# Fifteen Changes at an Antibody Interface with a DUF1508 Domain-Containing Protein

The target is a DUF1508 domain-containing protein from *Eubacterium*.

Target sequence: MGYYFVIQKENRKFFFKLIPGNNGSQEIGASIGYDNYCDCKKALEYFKEYVASRKINQNNLCNTKIENIDGKYIFKYFDQEENLLFQRRKLYGKKIYCKDAIDRIYENINAEIRT

Starting antibody, heavy and light variable domains, each numbered sequentially: VH: DVQLQESGPSLVKPSQTLSLTCSVTGDTNAVPGVSWIRKFPGNRLEYMGYVSREGSTEYNPSLKSRISITRDTSKNQYYLDLNSVTTEDTATYYCANSDYDYWGQGTLVTVSA VL: DIVLTQSPATLSVTPGNSVSLSCRASQSVVNMLHWYQQKSHESPRLLIKAASTRLSGIPSRFSGSGSGTDFTLSINSVETEDFGMYFCQQIFGSHDTFGGGTKLEIK

Predicted complex (target, then binder):
């Protein structure tokens, strides 16, 4: 059971998410909300291609920002034009967990898209 | 824990406006918006529309000319107005949160002269 | 509108037997399909979201399957409390639509 991408609808918007295979409710992160499935699907494909293209650079924190919110942490992942592509939505207790999650994104960027 | 409850008149005359209220109690932060759904005699369900807490709306195109869905965030209340009703608008009206895991009990509205 | 066609309209079953309820969409909704149970004088109860994900508190005898245009709700070993109406709903399109329902009744 490995990591997978999935598109889900929440509050009338579509999100692509990266999910560990051991618990479908435990997302690594999610995209911004899209108004329709097609735009979300295109954004997911772009995200996968973009992140895969950055894998060679060895600095997984490039294109990311880790934010401190009252002593807890989330990350945001941007493209070169500063468009927000992907983010952690639940707070982590330690900054290192954001760094670990970013590593999981790179390691699993070729994960299947489940429907 | 979230509860939704519909309220309003049970009888409306043709050509009038049907006005209903959905009151949200409990963990109101778990309800980012409300959808209205109605069930006609004969068990047909129809999505009517949606409003977010921020005021964004979606309407079923079949109702777009006569429906308005609004909210008052200070009261955690959401409102349905359906203009120019006919007897074909007789139905049980429900409100639900945007992900459909919480529903109100429903309120029967009869449109009759 | 995306039309959902549920079949059969009525399904008579002896408790303990298993049944399958069909919902077909007029175009692909991917997996964006929900299943509901509605008993007399109650509001709809969401059973299965996104074709196959059972909500917390729903008995394991309920399961959903399918994708695209063809979807199935299965009930293994029907119990007496399972009788009532079952609806499918798509949330893929520009606005939601519901199927016409299947009535599950005692044989």
């Amino acid at each position: 059971m490995g990591y997978y991408f999935v598109i889900q609808k929440e509050n009338r918007k579509f999100f692509f998410k990266l999910i560990p295979g051991n618990n479908g409710s435990q997302e690594i992160g999610a995209s911004i909300g899209y108004d329709n499935y097609c735009d979300c699907k295109k954004a997911l494909e772009y995200f996968k291609e973009y992140v895969a293209s950055r894998k060679i650079n060895q600095n997984n924190l490039c294109n990311t920002k880790i934010e401190n919110i009252d002593g807890k942490y989330i990350f945001k992942y941007f493209d070169q034009e500063e468009n927000l592509l992907f983010q952690r939505r639940k707070l982590y207790g330690k900054k290192i967990y954001c760094k670990d999650a970013i590593d999981r994104i790179y390691e699993n960027i070729n994960a299947e898209i489940r429907t | 824990d979230v509860q939704l409850q519909e309220s309003g008149p049970s009888l409306v005359k043709p050509s009038q406006t049907l006005s209903l209220t959905c009151s949200v109690t409990g963990d109101t932060n778990a309800v980012p918006g409300v959808s209205w759904i109605r069930k006609f005699p004969g068990n047909r369900l129809e999505y009517m529309g949606y409003v977010s807490r921020e005021g964004s709306t979606e309407y079923n195109p079949s109702l777009k000319s006569r429906i308005s869905i609004t909210r008052d965030t200070s009261k955690n209340q959401y409102y349905l107005d359906l203009n120019s009703v006919t007897t074909e608008d007789t139905a049980t009206y429900y409100c639900a949160n945007s992900d459909y895991d919480y529903w109100g009990q429903g309120t029967l509205v009869t449109v009759s002269a | 509108d995306i039309v959902l066609t549920q079949s059969p309209a009525t399904l008579s079953v002896t408790p303990g037997n298993s049944v399958s309820l069909s919902c077909r969409a007029s175009q692909s909704v991917v997996n964006m399909l929900h299943w509901y149970q509605q008993k007399s004088h109650e509001s709809p109860r969401l059973l299965i979201k996104a074709a196959s994900t059972r909500l917390s508190g729903i008995p394991s005898r309920f399961s959903g399957s399918g994708s695209g245009t063809d979807f199935t709700l299965s009930i293994n070993s029907v119990e007496t409390e399972d009788f009532g109406m079952y609806f499918c709903q798509q949330i893929f399109g520009s606005h939601d639509t519901f199927g016409g329902g299947t009535k599950l009744e005692i044989k």

Every structure and every binding outcome described here is computed; none has been measured.

## 1. Light D96T

Light D96 lies in CDR-L3 and forms a salt bridge with the target's R12. The change to threonine replaces a charged side chain with a small, neutral one.

Taken alone, the D96T variant may well bind the target less tightly than the working design, and the predicted drop is large. The model finds no trustworthy placement for it, so no new contacts can be read. A likely reason is charge: threonine cannot offer R12 the negative partner that aspartate does. The starting antibody remains the working design.

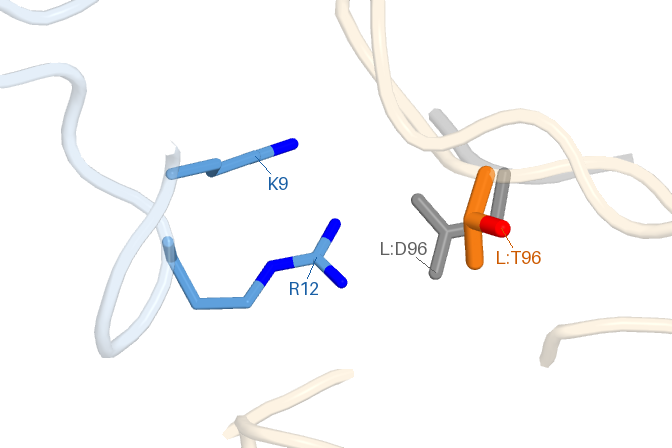
Light D96T modelled onto the earlier design's pose, with the old side chain in gray, the new one in orange and the target's K9 and R12 in blue. Throughout, dashed lines are the polar contacts of just the one model drawn; the description keeps to bonds found in a majority of the models.

## 2. Heavy P32Y / light M32F / light F92Y

Three changes arrive together. Heavy P32, in CDR-H1, packs against the target's N11. Light M32, in CDR-L1, sits against the target's I7, F14 and Y37. Light F92, in CDR-L3, packs on Y37.

P32Y/M32F/F92Y is, by prediction, a gain for binding. Heavy Y32 keeps the contact with N11 and light Y92 keeps the one with Y37, while light F32 now reaches Q8 and K9 as well as its earlier partners. Elsewhere, heavy Y50 loses its hydrogen bond to N11 and light N31 its packing on T115. The broader contact of an aromatic ring at light 32 may contribute, but the three changes cannot be separated. All three carry forward into the new working design.

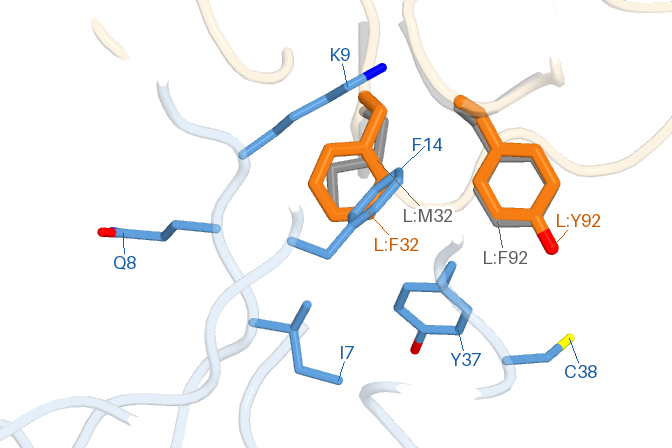
Light M32F and light F92Y beside the target's I7, Q8, K9, F14, Y37 and C38.

## 3. Heavy D99S / light V30R / light I91Q

Heavy D99, in CDR-H3, uses its side chain to hydrogen-bond the backbone of the target's N11. Light V30, in CDR-L1, packs on Y37 and T115. Light I91, in CDR-L3, packs on K9 and also hydrogen-bonds it through its own backbone.

For this binder, D99S/V30R/I91Q is predicted to hinder binding, and severely. The complex has no reliable modelled pose, so the fate of each contact is unknown. One plausible contributor is V30R, which puts a large charged side chain where a small nonpolar one had packed; the trial does not isolate it. The working design is unchanged.

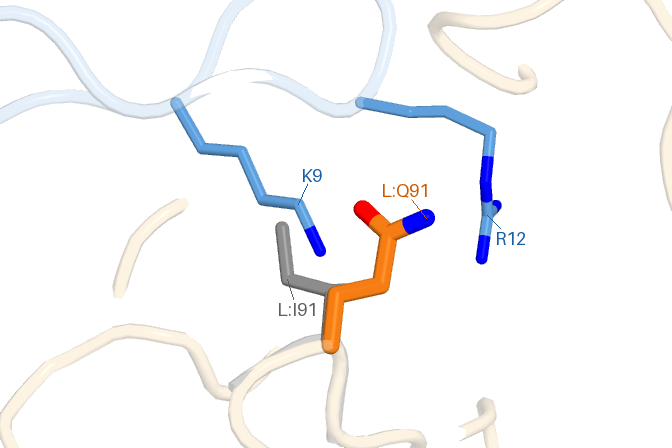
Light I91Q modelled onto the earlier design's pose, near the target's K9 and R12.

## 4. Light H95N

Light H95 sits in CDR-L3 between S94 and D96, but has no steady contact with the target itself. The change puts a smaller polar side chain there.

For the H95N variant, the interface with the target is predicted to bind better. N95 makes no steady contact either. Around it, the backbone of light S94 gains a hydrogen bond to the target's R12, while heavy Y47 loses its packing on R12 and heavy Y100 its hydrogen bond to the same residue. The new bond may be part of the answer, but with losses alongside it the contacts do not settle the matter. N95 joins the working design.

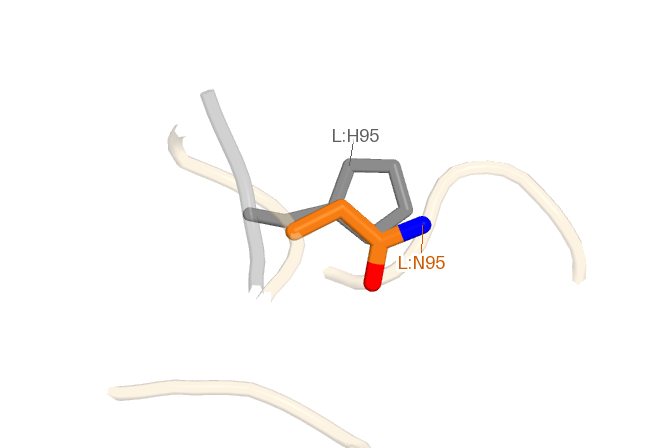
Light H95N, with no target residue close enough to be drawn.

## 5. Heavy T28V

Heavy T28 belongs to CDR-H1 and has no steady contact with the target. Valine is close to it in size but lacks the hydroxyl group.

Annotation for the binder: T28V is predicted to make it bind the target no differently. V28 also stays out of steady contact, which probably explains why losing a polar group matters so little. The working design keeps T28.

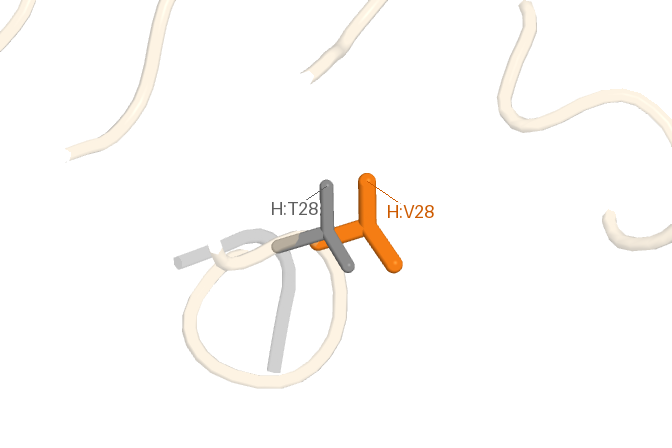
Heavy T28V, with no target residue close enough to be drawn.

## 6. Light N31T / light F32I / light S94Q

All three positions are in the light chain. N31, in CDR-L1, packs on the target's T115. Its neighbor F32 packs on I7, Q8, K9, F14 and Y37. S94, in CDR-L3, hydrogen-bonds R12 through its backbone.

Against the working design, N31T/F32I/S94Q is predicted to leave the antibody a much poorer binder. No dependable pose emerges, so replacement contacts cannot be described. Isoleucine is nonpolar but has no aromatic ring, and that loss at the center of a broad contact may weigh heavily. The other two changes could share the blame. None is kept.

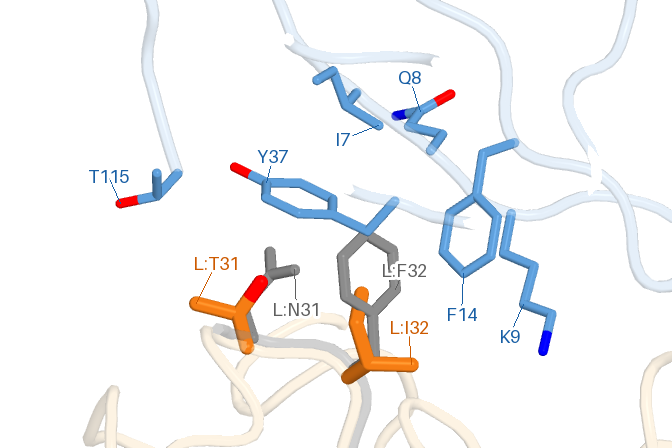
Light F32I and light N31T modelled onto the earlier design's pose, near the target's I7, Q8, K9, F14, Y37 and T115.

## 7. Heavy Y32T / heavy S98E / light Y92R

Heavy Y32, in CDR-H1, packs on the target's N11. Heavy S98, in CDR-H3, hydrogen-bonds N11. Light Y92, in CDR-L3, packs on Y37.

Taken together, these changes may well make the antibody bind the target far less tightly than the working design. In the model, heavy T32 only grazes N11. Heavy E98 packs on N11 without the former hydrogen bond, and light R92 makes faint contact with K9, F14, Y37 and C38. Swapping an aromatic ring for a charged side chain at light 92 probably weakens the packing on Y37, though the damage cannot be assigned to one change. The working design stands.

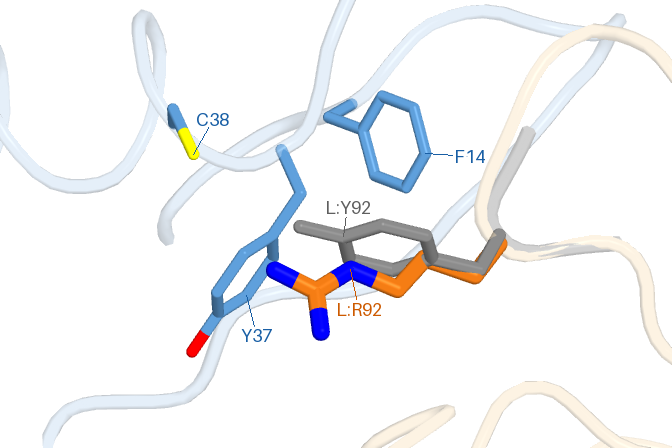
Light Y92R beside the target's F14, Y37 and C38.

## 8. Heavy E58D / heavy D99Y / light Y92D

Heavy E58, in CDR-H2, forms a salt bridge with the target's R12. Heavy D99 hydrogen-bonds the backbone of N11 through its side chain, and light Y92 packs on Y37.

E58D/D99Y/Y92D is predicted to be a heavy loss for binding. The modelled complex is too uncertain to show what the new residues touch. E58D keeps the negative charge on a shorter side chain, whereas D99Y removes a charge and adds bulk, perhaps the harder change to absorb. That remains a guess, since the three were not tried apart. The working design carries on as before.

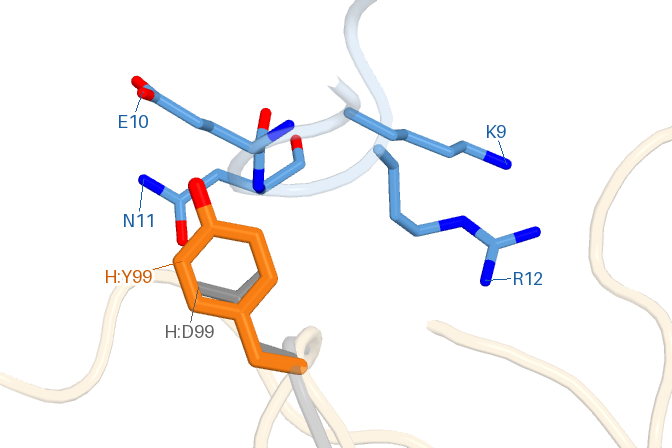
Heavy D99Y modelled onto the earlier design's pose, near the target's K9, E10, N11 and R12.

## 9. Heavy D101E / light Y92F / light G93T

Heavy D101, in CDR-H3, has no steady contact with the target. Light Y92 packs on Y37, and its neighbor G93 hydrogen-bonds K9 through its backbone.

For this binder, D101E/Y92F/G93T is predicted to help binding. Heavy E101 still touches nothing steadily, light F92 keeps its packing on Y37, and light T93 has only slight contact with K9 in place of the hydrogen bond. The contacts show a loss and no clear gain, so they do not explain the improvement. All three changes enter the working design.

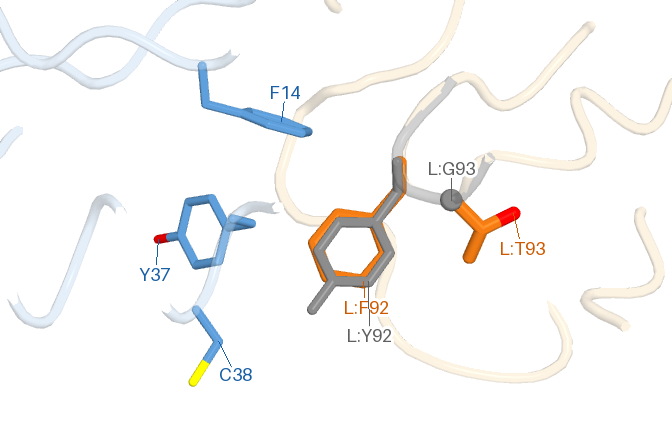
Light Y92F and light G93T beside the target's F14, Y37 and C38.

## 10. Light F32Y / light S94Y / light D96N

Light F32 packs on the target's I7, Q8, K9, F14 and Y37. Light S94 hydrogen-bonds R12 through its backbone, and light D96 holds R12 in a salt bridge.

For the F32Y/S94Y/D96N variant, the interface with the target is predicted to bind much worse. The model gives no pose firm enough to read contacts from. Asparagine is nearly the size of aspartate but carries no charge, so the lost salt bridge is a reasonable suspect; the two tyrosines may also contribute. The working design is retained.

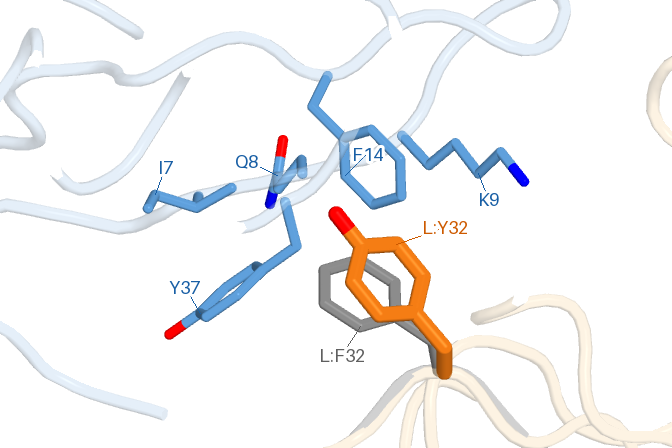
Light F32Y modelled onto the earlier design's pose, near the target's I7, Q8, K9, F14 and Y37.

## 11. Heavy Y50G

Heavy Y50, in CDR-H2, packs on the target's R12. Glycine removes the whole side chain.

Annotation for the binder: Y50G is predicted to make it bind the target worse, by a clear margin. G50 has no steady contact with the target. The likely reason is simple: without a side chain, nothing at this position can cover R12. Y50 stays in the working design.

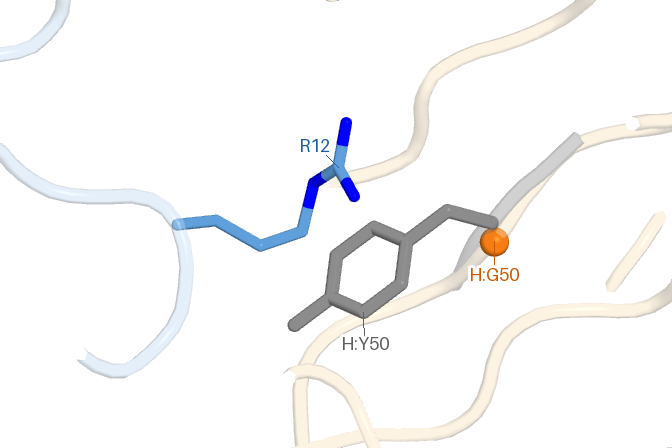
Heavy Y50G beside the target's R12.

## 12. Heavy N29E

Heavy N29, in CDR-H1, has no steady contact with the target. Glutamate would add a negative charge there.

Against the working design, N29E is predicted to leave the antibody an essentially unchanged binder. E29 makes no steady contact, so the added charge probably has no close partner on the target. The working design keeps N29.

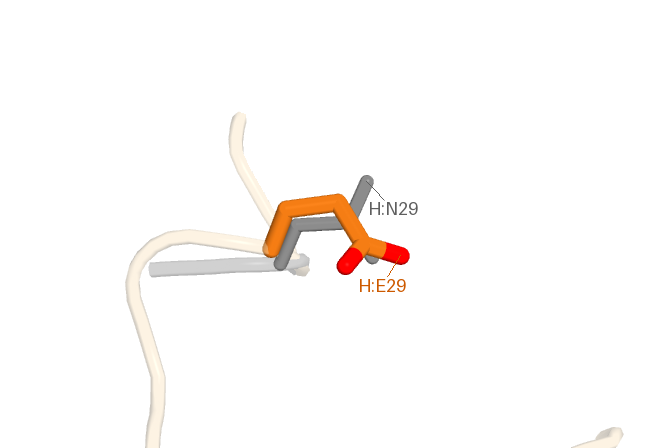
Heavy N29E, with no target residue close enough to be drawn.

## 13. Heavy Y50W / light F92V / light T93G

Heavy Y50 packs on the target's R12, light F92 packs on Y37, and light T93 lightly touches K9.

Taken together, these changes may well make the antibody bind the target less tightly than the working design. Heavy W50 still packs on R12, and light G93 recovers a backbone hydrogen bond to K9. Light V92, however, has only slight contact with K9 and F14 and no longer packs on Y37. Heavy S98 also loses its hydrogen bond to N11, and light V30 its packing on T115. The missing aromatic ring at light 92 is a likely contributor, not a proven cause. None of the changes is adopted.

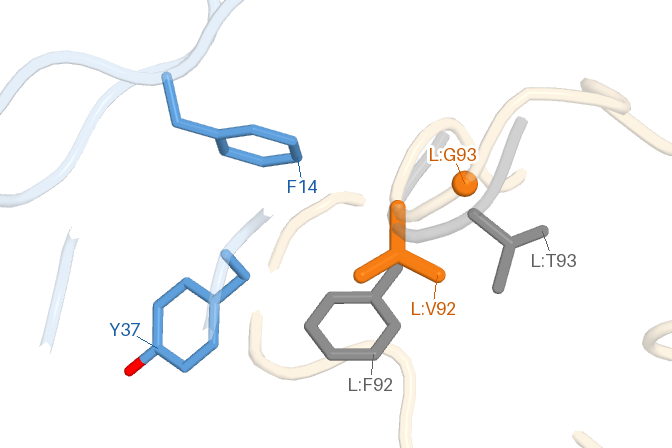
Light F92V and light T93G beside the target's F14 and Y37.

## 14. Heavy S98R

Heavy S98, in CDR-H3, hydrogen-bonds the target's N11. Arginine is far larger and positively charged.

S98R is predicted to be a loss for binding, and a large one. No credible pose is available to show where R98 goes. Its bulk probably does not suit a place occupied by a small serine, and its positive charge is unlikely to help near R12. The working design keeps S98.

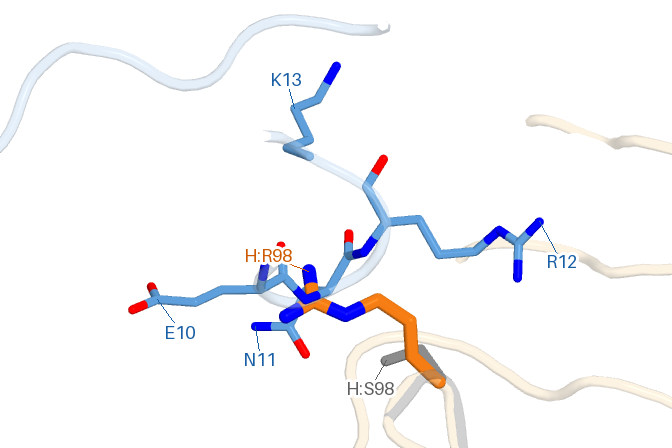
Heavy S98R modelled onto the earlier design's pose, near the target's E10, N11, R12 and K13.

## 15. Heavy E58N / heavy Y100F / light D96T

All three residues face the target's R12. Heavy E58 and light D96 each form a salt bridge with it, and heavy Y100, in CDR-H3, touches it lightly.

For this binder, E58N/Y100F/D96T is predicted to hinder binding severely. The contacts of the new residues cannot be read with any confidence. Two negative charges facing R12 disappear at once, which probably accounts for much of the harm, though the share of each change is unknown. The working design is not altered.

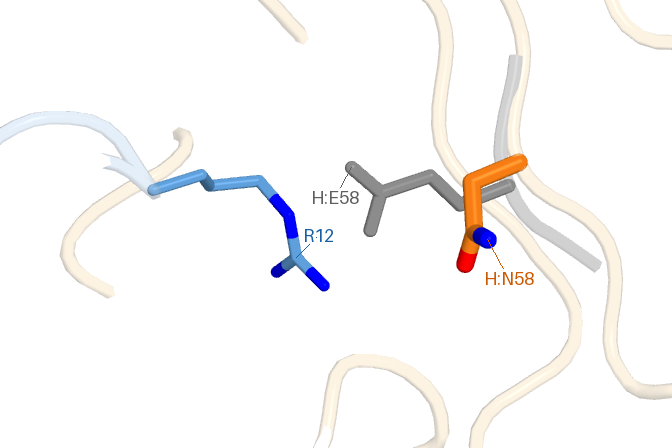
Heavy E58N modelled onto the earlier design's pose, near the target's R12.

The best design overall is therefore the one reached with D101E/Y92F/G93T. It differs from the starting antibody by heavy P32Y and D101E and light M32F, G93T and H95N; light 92 is phenylalanine again. It is predicted to bind far better than the start.

Final design: VH: DVQLQESGPSLVKPSQTLSLTCSVTGDTNAVYGVSWIRKFPGNRLEYMGYVSREGSTEYNPSLKSRISITRDTSKNQYYLDLNSVTTEDTATYYCANSDYEYWGQGTLVTVSA VL: DIVLTQSPATLSVTPGNSVSLSCRASQSVVNFLHWYQQKSHESPRLLIKAASTRLSGIPSRFSGSGSGTDFTLSINSVETEDFGMYFCQQIFTSNDTFGGGTKLEIK

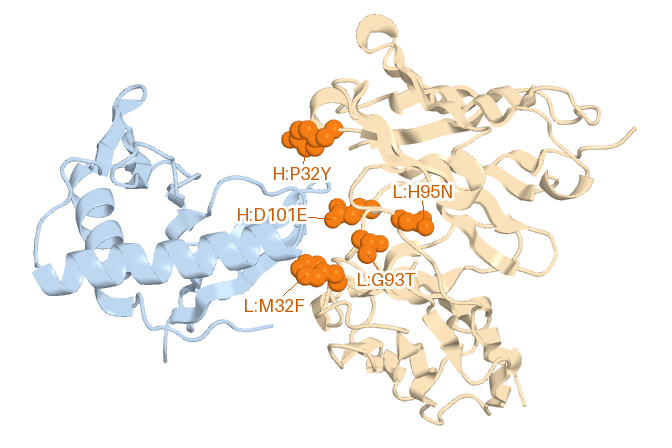
The whole final complex, with the target in pale blue, the binder in pale orange and the side chains that differ from the start as orange spheres.

## What this target wants from a binder

The predictions favor negative charge facing the target's R12. Light D96 is the best-supported case: D96T alone is heavily penalized, and both combinations that remove this charge also fare far worse. Heavy E58 makes a second salt bridge, but its replacements, including the shorter aspartate, were tried only in company. Heavy 50 favors a side chain that covers R12, since glycine alone weakens predicted binding; whether tryptophan could serve there is unresolved.

Against Y37, light 92 favors an aromatic ring. Phenylalanine and tyrosine both appear in improved designs, while arginine, aspartate and valine appear only in weaker ones, always with other changes. Light F32 spans I7, Q8, K9, F14 and Y37, and the sets containing isoleucine or tyrosine there fare badly, though neither was isolated.

Around N11, heavy 98 favors a small polar residue: arginine alone is strongly disfavored, and glutamate appears in a failing set. Heavy D99 is best kept for its bond to the N11 backbone, with the caution that it was never changed alone.

Contacts are not the whole story. Light H95N improves the prediction without touching the target, while heavy T28V and N29E, equally remote, change almost nothing. The safest course the predictions suggest is to keep the acids facing R12, the aromatic rings near Y37 and the small serine beside N11, and to avoid bulk or lost charge at those places.